The target was a bacterial Clp R domain-containing protein, or possibly one domain of it: MEQRVSLTPDARQAIEAGVQLCHRARLAIFTPEHLLAGALAVLGEGGAPGLPSPGTIEAALEMVHGTSDDPPADEVSFSPGARTVLDSLAVVLTRVGRDSLGARDLALGTIVSGEVTPMFFSALDTTKERLLAALAGGGPA

The starting binder was a nanobody, numbered sequentially rather than by an antibody scheme: QVQLVESGGGLVQAEGSLRLSCLVSGDTLFVLYMGWYRQAPGKQREFVARITIADNTKYADSVRGRFTISKDNSKKTLYLQMGSLQPEDTAVYYCRLNSLGEYWGQGTQVTVSS

The two are predicted to dock like this:
């Protein structure tokens, strides 16, 4: 049994950042918005033109998903939308012969998936097109 | 078709050590959590240890300081190093993987003699 695509360290960090954003809001469902938020947070480390700040990212998640006062969940689960994004991305990258999946792939794949609510882009004070342009400057996605 | 196969269980003297392994087969790319659980006869299955996609670890209070969870992504293997074993650690140990779905191994018996 052979795994063809592997996650890079920054992809793992991106997913973990999304998990931590769920935990800070005391929510247990990891959505496409959390997936995109985590990837953008990692890609924006050290300052990146055209990417939203960490504060803007967290505020946008709060606007779309709210917060909870419930005791924090021990684990989060992927929403159906997040599963769709991740399954599709893995299939596409495998088909085109990639051997790795990075944080940029997560961001691009999530943006183009159609699974992110349009309100999230507005809350980030940006557009799909502006984010895609900012991410394209770093190479192929 | 993800499969988890545990190994490394057996009979060991009190204060002894064992290392459990869990080999993951199949396509498992987005693994949020991997962990170990155990079930002693007549008891409910209980949490032992967990490691996240970013290598953050969590332990049950009863095993903290004695057990160490780790993983090797290149070998697709999860480990549990168990030290200072006591008869109360006797149980079937199960590997768990939580990704796009939840998967469990068949379990491996650990028996600690006094």
């Amino acid at each position: 049994m052979e795994q063809r695509v592997s996650l890079t360290p920054d992809a793992r960090q991106a997913i973990e950042a999304g998990v931590q954003l769920c935990h800070r809001a005391r929510l247990a469902i990891f959505t496409p918005e959390h997936l995109l938020a985590g990837a953008l947070a990692v890609l924006g480390e050290g300052g990146a033109p055209g990417l939203p700040s960490p504060g803007t990212i967290e505020a946008a998640l709060e606007m779309v998903h709210g917060t909870s006062d419930d005791p924090p969940a021990d684990e989060v689960s992927f929403s159906p939308g997040a599963r769709t994004v991740l399954d599709s991305l893995a299939v596409v990258l495998t088909r085109v012969g990639r051997d790795s999946l990075g944080a940029r792939d997560l961001a691009l794949g999530t943006i183009v998936s159609g699974e992110v609510t349009p309100m999230f882009f507005s809350a980030l004070d940006t557009t799909k097109e502006r984010l895609l342009a900012a991410l394209a400057g770093g190479g192929p996605a | 078709q993800v499969q988890l196969v545990e190994s490394g269980g057996g009979l060991v003297q009190a204060e002894g050590s064992l290392r459990l392994s869990c080999l993951v087969s199949g396509d498992t790319l987005f693994v949020l959590y991997m962990g170990w659980y155990r079930q002693a006869p007549g008891k409910q299955r209980e949490f032992v240890a967990r490691i996240t996609i970013a290598d953050n670890t969590k332990y049950a209070d009863s095993v903290r300081g004695r057990f160490t969870i780790s993983k090797d992504n290149s070998k697709k293997t999860l480990y549990l190093q168990m030290g200072s074993l006591q008869p109360e650690d006797t149980a079937v140990y199960y590997c768990r993987l939580n990704s796009l779905g939840e998967y469990w191994g068949q379990g491996t018996q650990v028996t600690v003699s006094s």

The site combined a largely hydrophobic patch (target L7, I15, F78, L86, A90 and L101), an acidic loop (D74 and E75) and a helix bearing R12 and E16. All structures and binding outcomes here are computational estimates, and none was measured. Each variant was built on, and compared with, the best design so far, called the reference.

## Variant 1: position 96

Substituting R to D at position 96 in CDR3 was predicted to impair binding severely. Binder R96 had formed a salt bridge with target E75, whereas D96 made no stable contact, and binder R50 lost its bridge to target D74. Placing a negative charge beside the acidic loop probably turned attraction into repulsion.

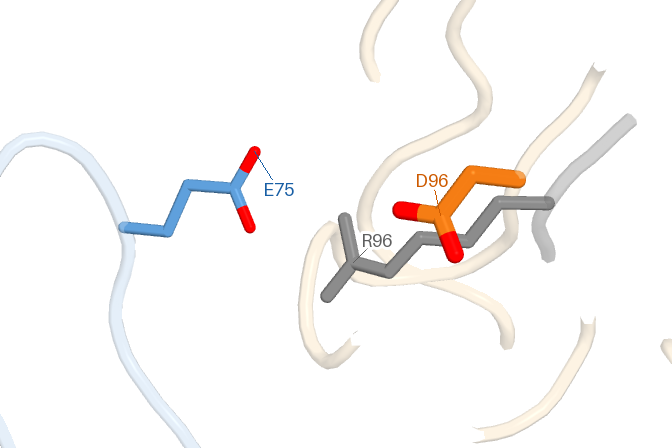
R to D at position 96 with target E75, showing the old side chain in gray, the new in orange and the target in blue. These views use one predicted model apiece and draw its polar contacts as dashes; the discussion ignores those that don't recur across predictions.

## Variant 2: position 33

With Y to K at position 33 in CDR1, predicted affinity fell sharply. The tyrosine had rested against target E75 and hydrogen-bonded to the V76 backbone. The lysine reached only the D74 backbone, and binder R50 lost its salt bridges. The ring may have organized this region in a way that extra positive charge could not.

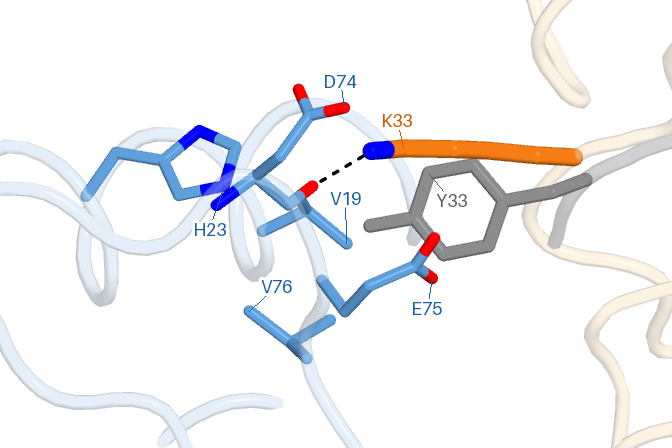
Y to K at position 33, with target D74, E75 and V76.

## Variant 3: position 50

R to K at position 50 in CDR2 left predicted affinity about the same, and the reference was retained. Lysine bridged to target D74 and E75 as arginine had, suggesting that either positive side chain served.

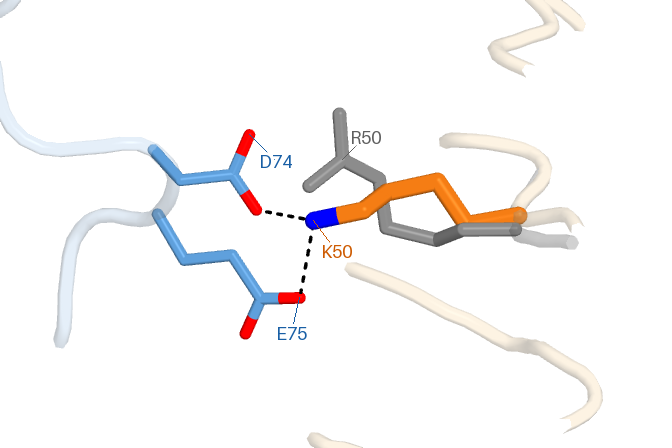
R to K at position 50, with target D74 and E75.

## Variant 4: positions 30 and 98

Together, F to Y at position 30 in CDR1 and N to K at position 98 in CDR3 were predicted to improve binding. Binder Y30 kept the ring's hydrophobic contacts and added a hydrogen bond to the target L86 backbone. Binder K98 replaced a hydrogen bond to target E75 with a salt bridge, and also hydrogen-bonded to S77 and the V76 backbone. Either substitution could have contributed, and both entered the reference.

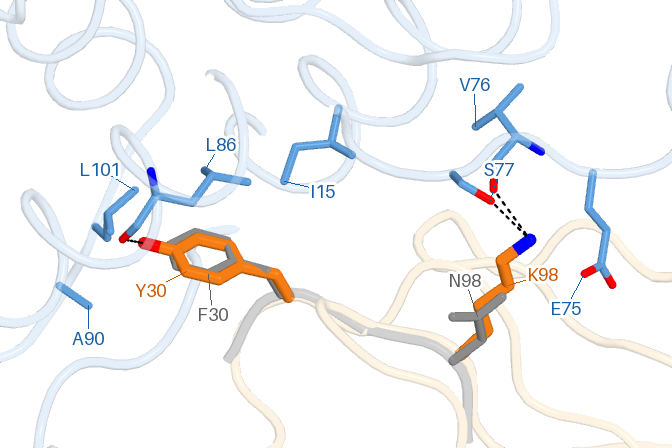
F to Y at position 30 and N to K at position 98, with target E75, V76, S77 and L86.

## Variant 5: positions 27 and 53

Predicted affinity fell steeply after D to Q at position 27 in CDR1 and I to Y at position 53 in CDR2. Binder Q27 gained contacts with target E2 and Q3, but Y53 lost the isoleucine's hold on R12, I15 and E16. Binder Y30 also shifted away from target F78. Lost contact with the helix was a plausible cause, though neither substitution was tested alone.

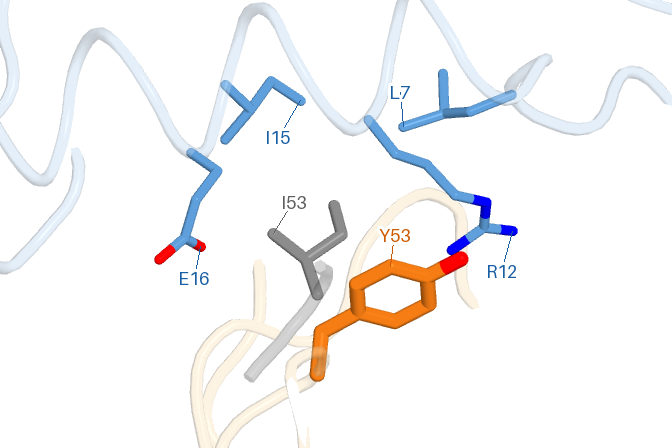
I to Y at position 53, with target R12, I15 and E16.

## Variant 6: positions 29 and 96

Pairing L to E at position 29 in CDR1 with R to K at position 96 was predicted to impair binding greatly. Binder L29 had lain along target Q3, S6 and L7, while R96 bridged to E75. The variant could not be placed reliably, so its contacts offered no explanation. A charge beside L7 may have been costly, or lysine may have lacked arginine's reach.

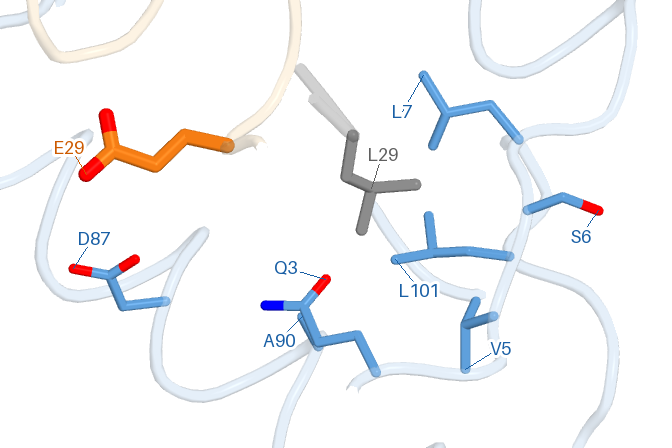
L to E at position 29, overlaid on the reference pose, with target Q3, S6 and L7.

## Variant 7: positions 28, 30 and 31

Predicted affinity rose with T to S at position 28, Y to F at position 30 and V to A at position 31, all in CDR1. Binder F30 gave up the hydrogen bond to target L86 and added contact with I15, so that bond appeared dispensable. Positions 28 and 31 had no persistent target contacts before or after, but might have influenced loop shape. All three substitutions were carried forward.

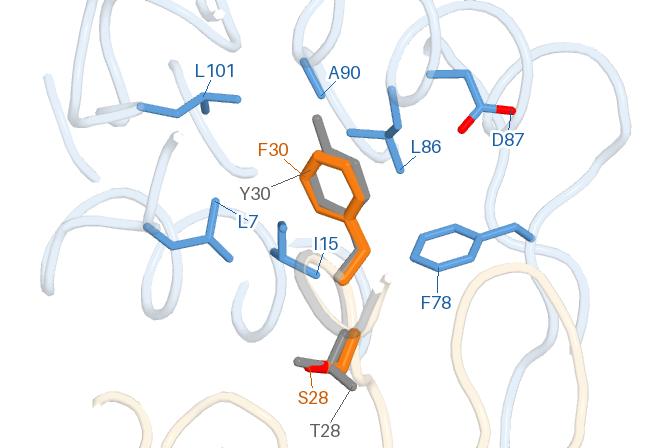
Y to F at position 30 and T to S at position 28, with target L7, I15, F78 and L86.

## Variant 8: position 30

F to S at position 30 caused a large fall in predicted affinity. The phenylalanine had spanned target L7, I15, F78, L86, A90 and L101, while serine touched only F78. A small polar side chain probably left the hydrophobic patch unfilled.

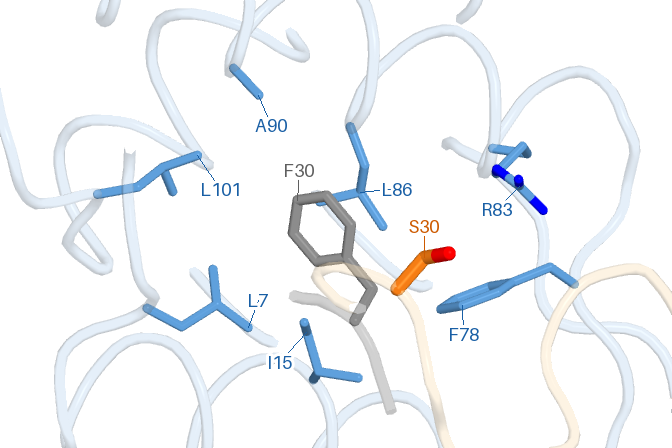
F to S at position 30, with target L7, I15, F78, L86, A90 and L101.

## Variant 9: positions 32, 99 and 100

The combination of L to R at position 32 in CDR1, S to Y at position 99 and L to Q at position 100 was predicted to impair binding heavily. Both binder leucines had contacted target F78, which S99 only grazed, and L100 had also met R83 and L86. No dependable model of the complex emerged. Surrounding F78 with charged or polar groups may have been unfavorable, but individual effects were unresolved.

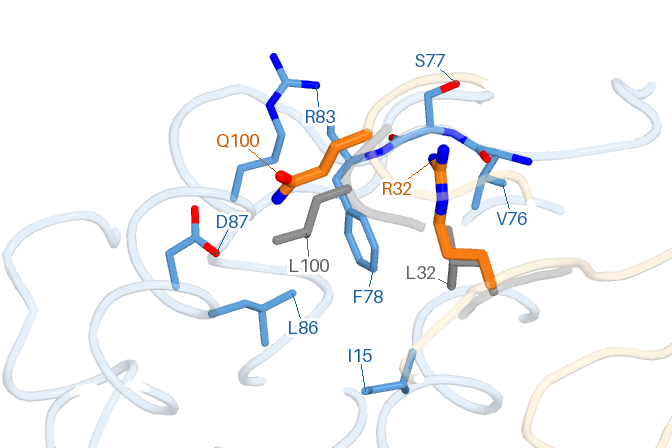
L to R at position 32 and L to Q at position 100, overlaid on the reference pose, with target F78, R83 and L86.

## Variant 10: position 100

On its own, L to F at position 100 in CDR3 was predicted to improve binding. The ring kept the leucine's contacts with target F78, R83 and L86 and extended to D87, while binder I53 gained contact with target L7. The broader side chain likely covered this surface more fully. This variant became the reference.

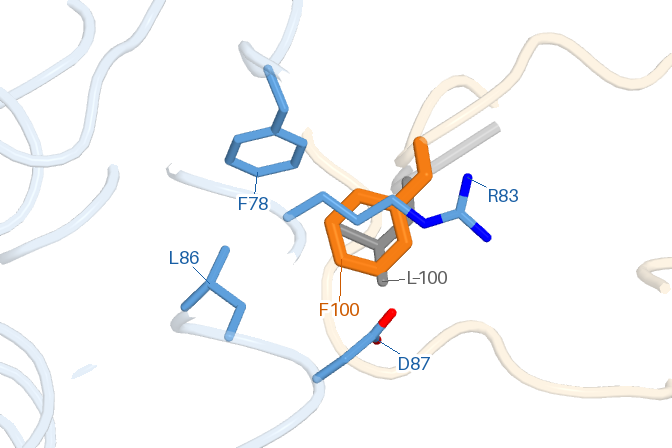
L to F at position 100, with target F78, R83, L86 and D87.

## Variant 11: positions 30 and 100

When F to Y at position 30 accompanied F to L at position 100, predicted affinity fell. Binder Y30 regained its hydrogen bond to target L86 but lost I15, and L100 no longer reached D87. The result agreed with the preference for phenylalanine at position 100, leaving the tyrosine's own effect uncertain.

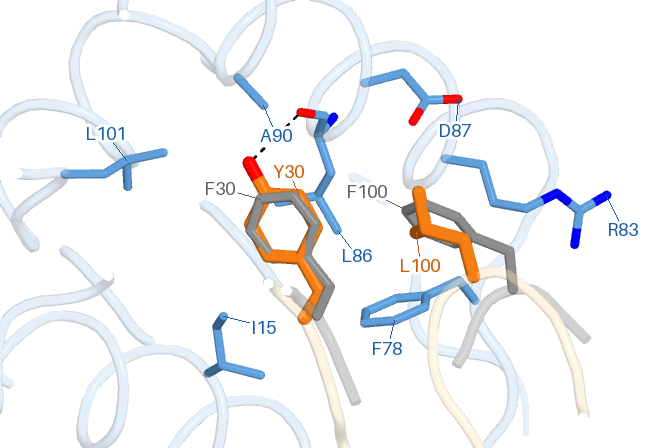
F to Y at position 30 and F to L at position 100, with target I15, L86 and D87.

## Variant 12: positions 50, 98 and 99

R to K at position 50, K to R at position 98 and S to E at position 99 made little difference to predicted binding, and none was adopted. Binder K50 and R98 preserved the salt bridges to the acidic loop, although R98 lacked the bond to the target V76 backbone. Binder E99, like serine, only brushed target F78. Keeping the positive charges seemed to matter more than which residue supplied them.

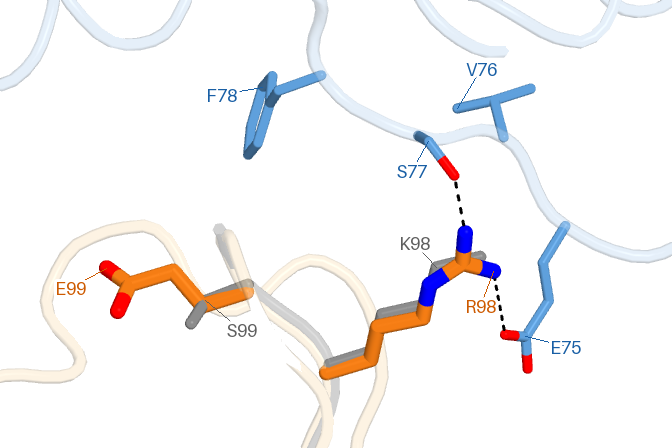
K to R at position 98 and S to E at position 99, with target E75, V76, S77 and F78.

## Variant 13: positions 33, 53 and 56

A large fall in predicted affinity followed Y to S at position 33, I to W at position 53 and N to D at position 56. Binder S33 still met target E75 but lost the V76 backbone bond, while W53 kept contact with the helix. In CDR2, D56 lost the asparagine's hydrogen bond to target E16, and binder T52 lost its own. Repulsion from E16 and removal of the tyrosine ring were both plausible causes.

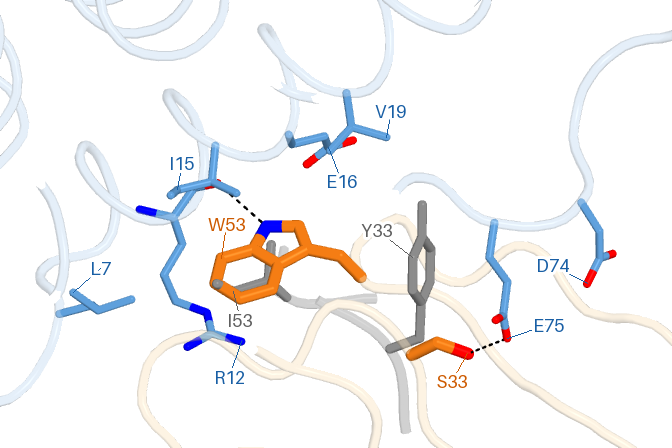
I to W at position 53 and Y to S at position 33, with target R12, I15, E16 and E75.

## Variant 14: position 32

Predicted affinity was essentially unchanged by L to V at position 32, so leucine stayed. Both side chains lay against target F78, suggesting that a smaller hydrophobic residue was sufficient.

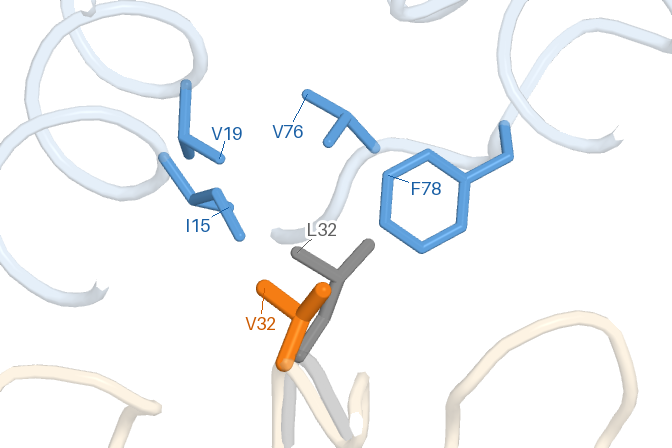
L to V at position 32, with target F78.

## Variant 15: positions 30, 33 and 100

F to P at position 30, Y to F at position 33 and F to P at position 100 were together predicted to impair binding severely. The variant had no trustworthy pose from which to read contacts. The prolines removed the rings flanking target F78 and L86 and may have distorted the loops, while binder F33 lacked the hydroxyl available to bond with target V76.

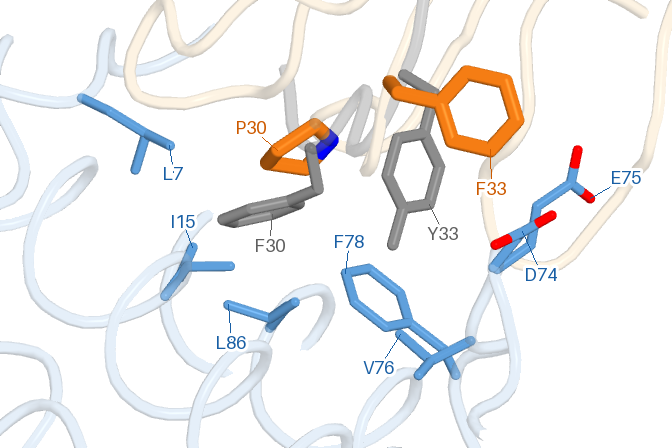
F to P at position 30 and Y to F at position 33, with target V76, F78 and L86.

## Variant 16: positions 30 and 52

Predicted affinity fell with F to T at position 30 and T to V at position 52 in CDR2. Of the hydrophobic patch, binder T30 reached only target F78 and L86. Binder V52 could not reproduce the threonine's hydrogen bond to target E16, and binder N56 lost its bond too. Either loss could have contributed.

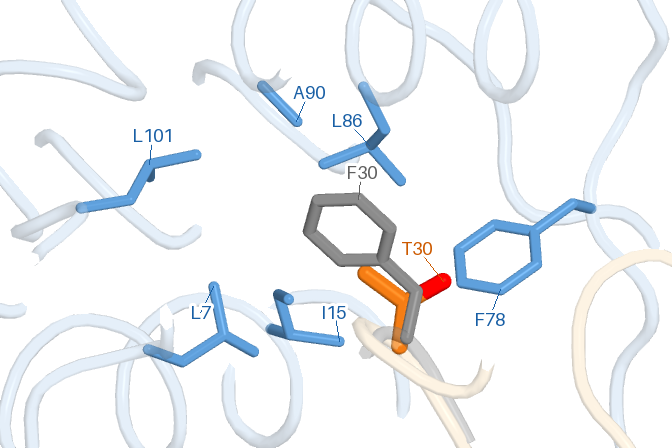
F to T at position 30, with target L7, I15, F78, L86, A90 and L101.

## The resulting design

The best design overall was variant 10: QVQLVESGGGLVQAEGSLRLSCLVSGDSLFALYMGWYRQAPGKQREFVARITIADNTKYADSVRGRFTISKDNSKKTLYLQMGSLQPEDTAVYYCRLKSFGEYWGQGTQVTVSS

It differed from the start by T to S at position 28, V to A at position 31, N to K at position 98 and L to F at position 100. Its predicted binding was much improved, and its interface was modelled with confidence.

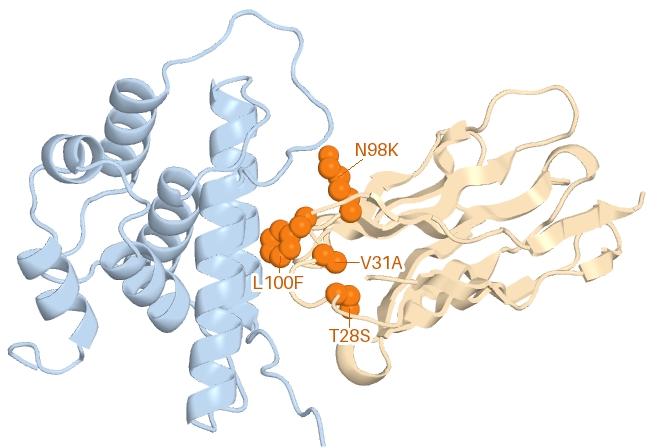
The final complex, with the target in pale blue, the binder in pale orange and side chains that differ from the start as orange spheres.

## What the target wanted

The predictions favored aromatic rings at binder positions 30 and 100, with phenylalanine at both in the best design, covering the patch around target F78 and L86. Hydrophobic residues at positions 29, 32 and 53 bordered it, and valine was tolerated at 32.

At the target's acidic loop, they favored positive side chains at binder positions 50, 96 and 98, alongside Y33, with K58 also bridging to target D74. Lysine and arginine both served at 50 and 98, but only arginine was supported at 96. Neutral hydrogen-bonding residues at binder positions 52 and 56 suited target E16.

The clearest things to avoid were a small polar residue at position 30, a negative charge at 96 and lysine at 33. Prolines, charged or polar replacements for the contacting leucines, larger rings at 53 and aspartate at 56 also accompanied predicted losses, though only in combined substitutions.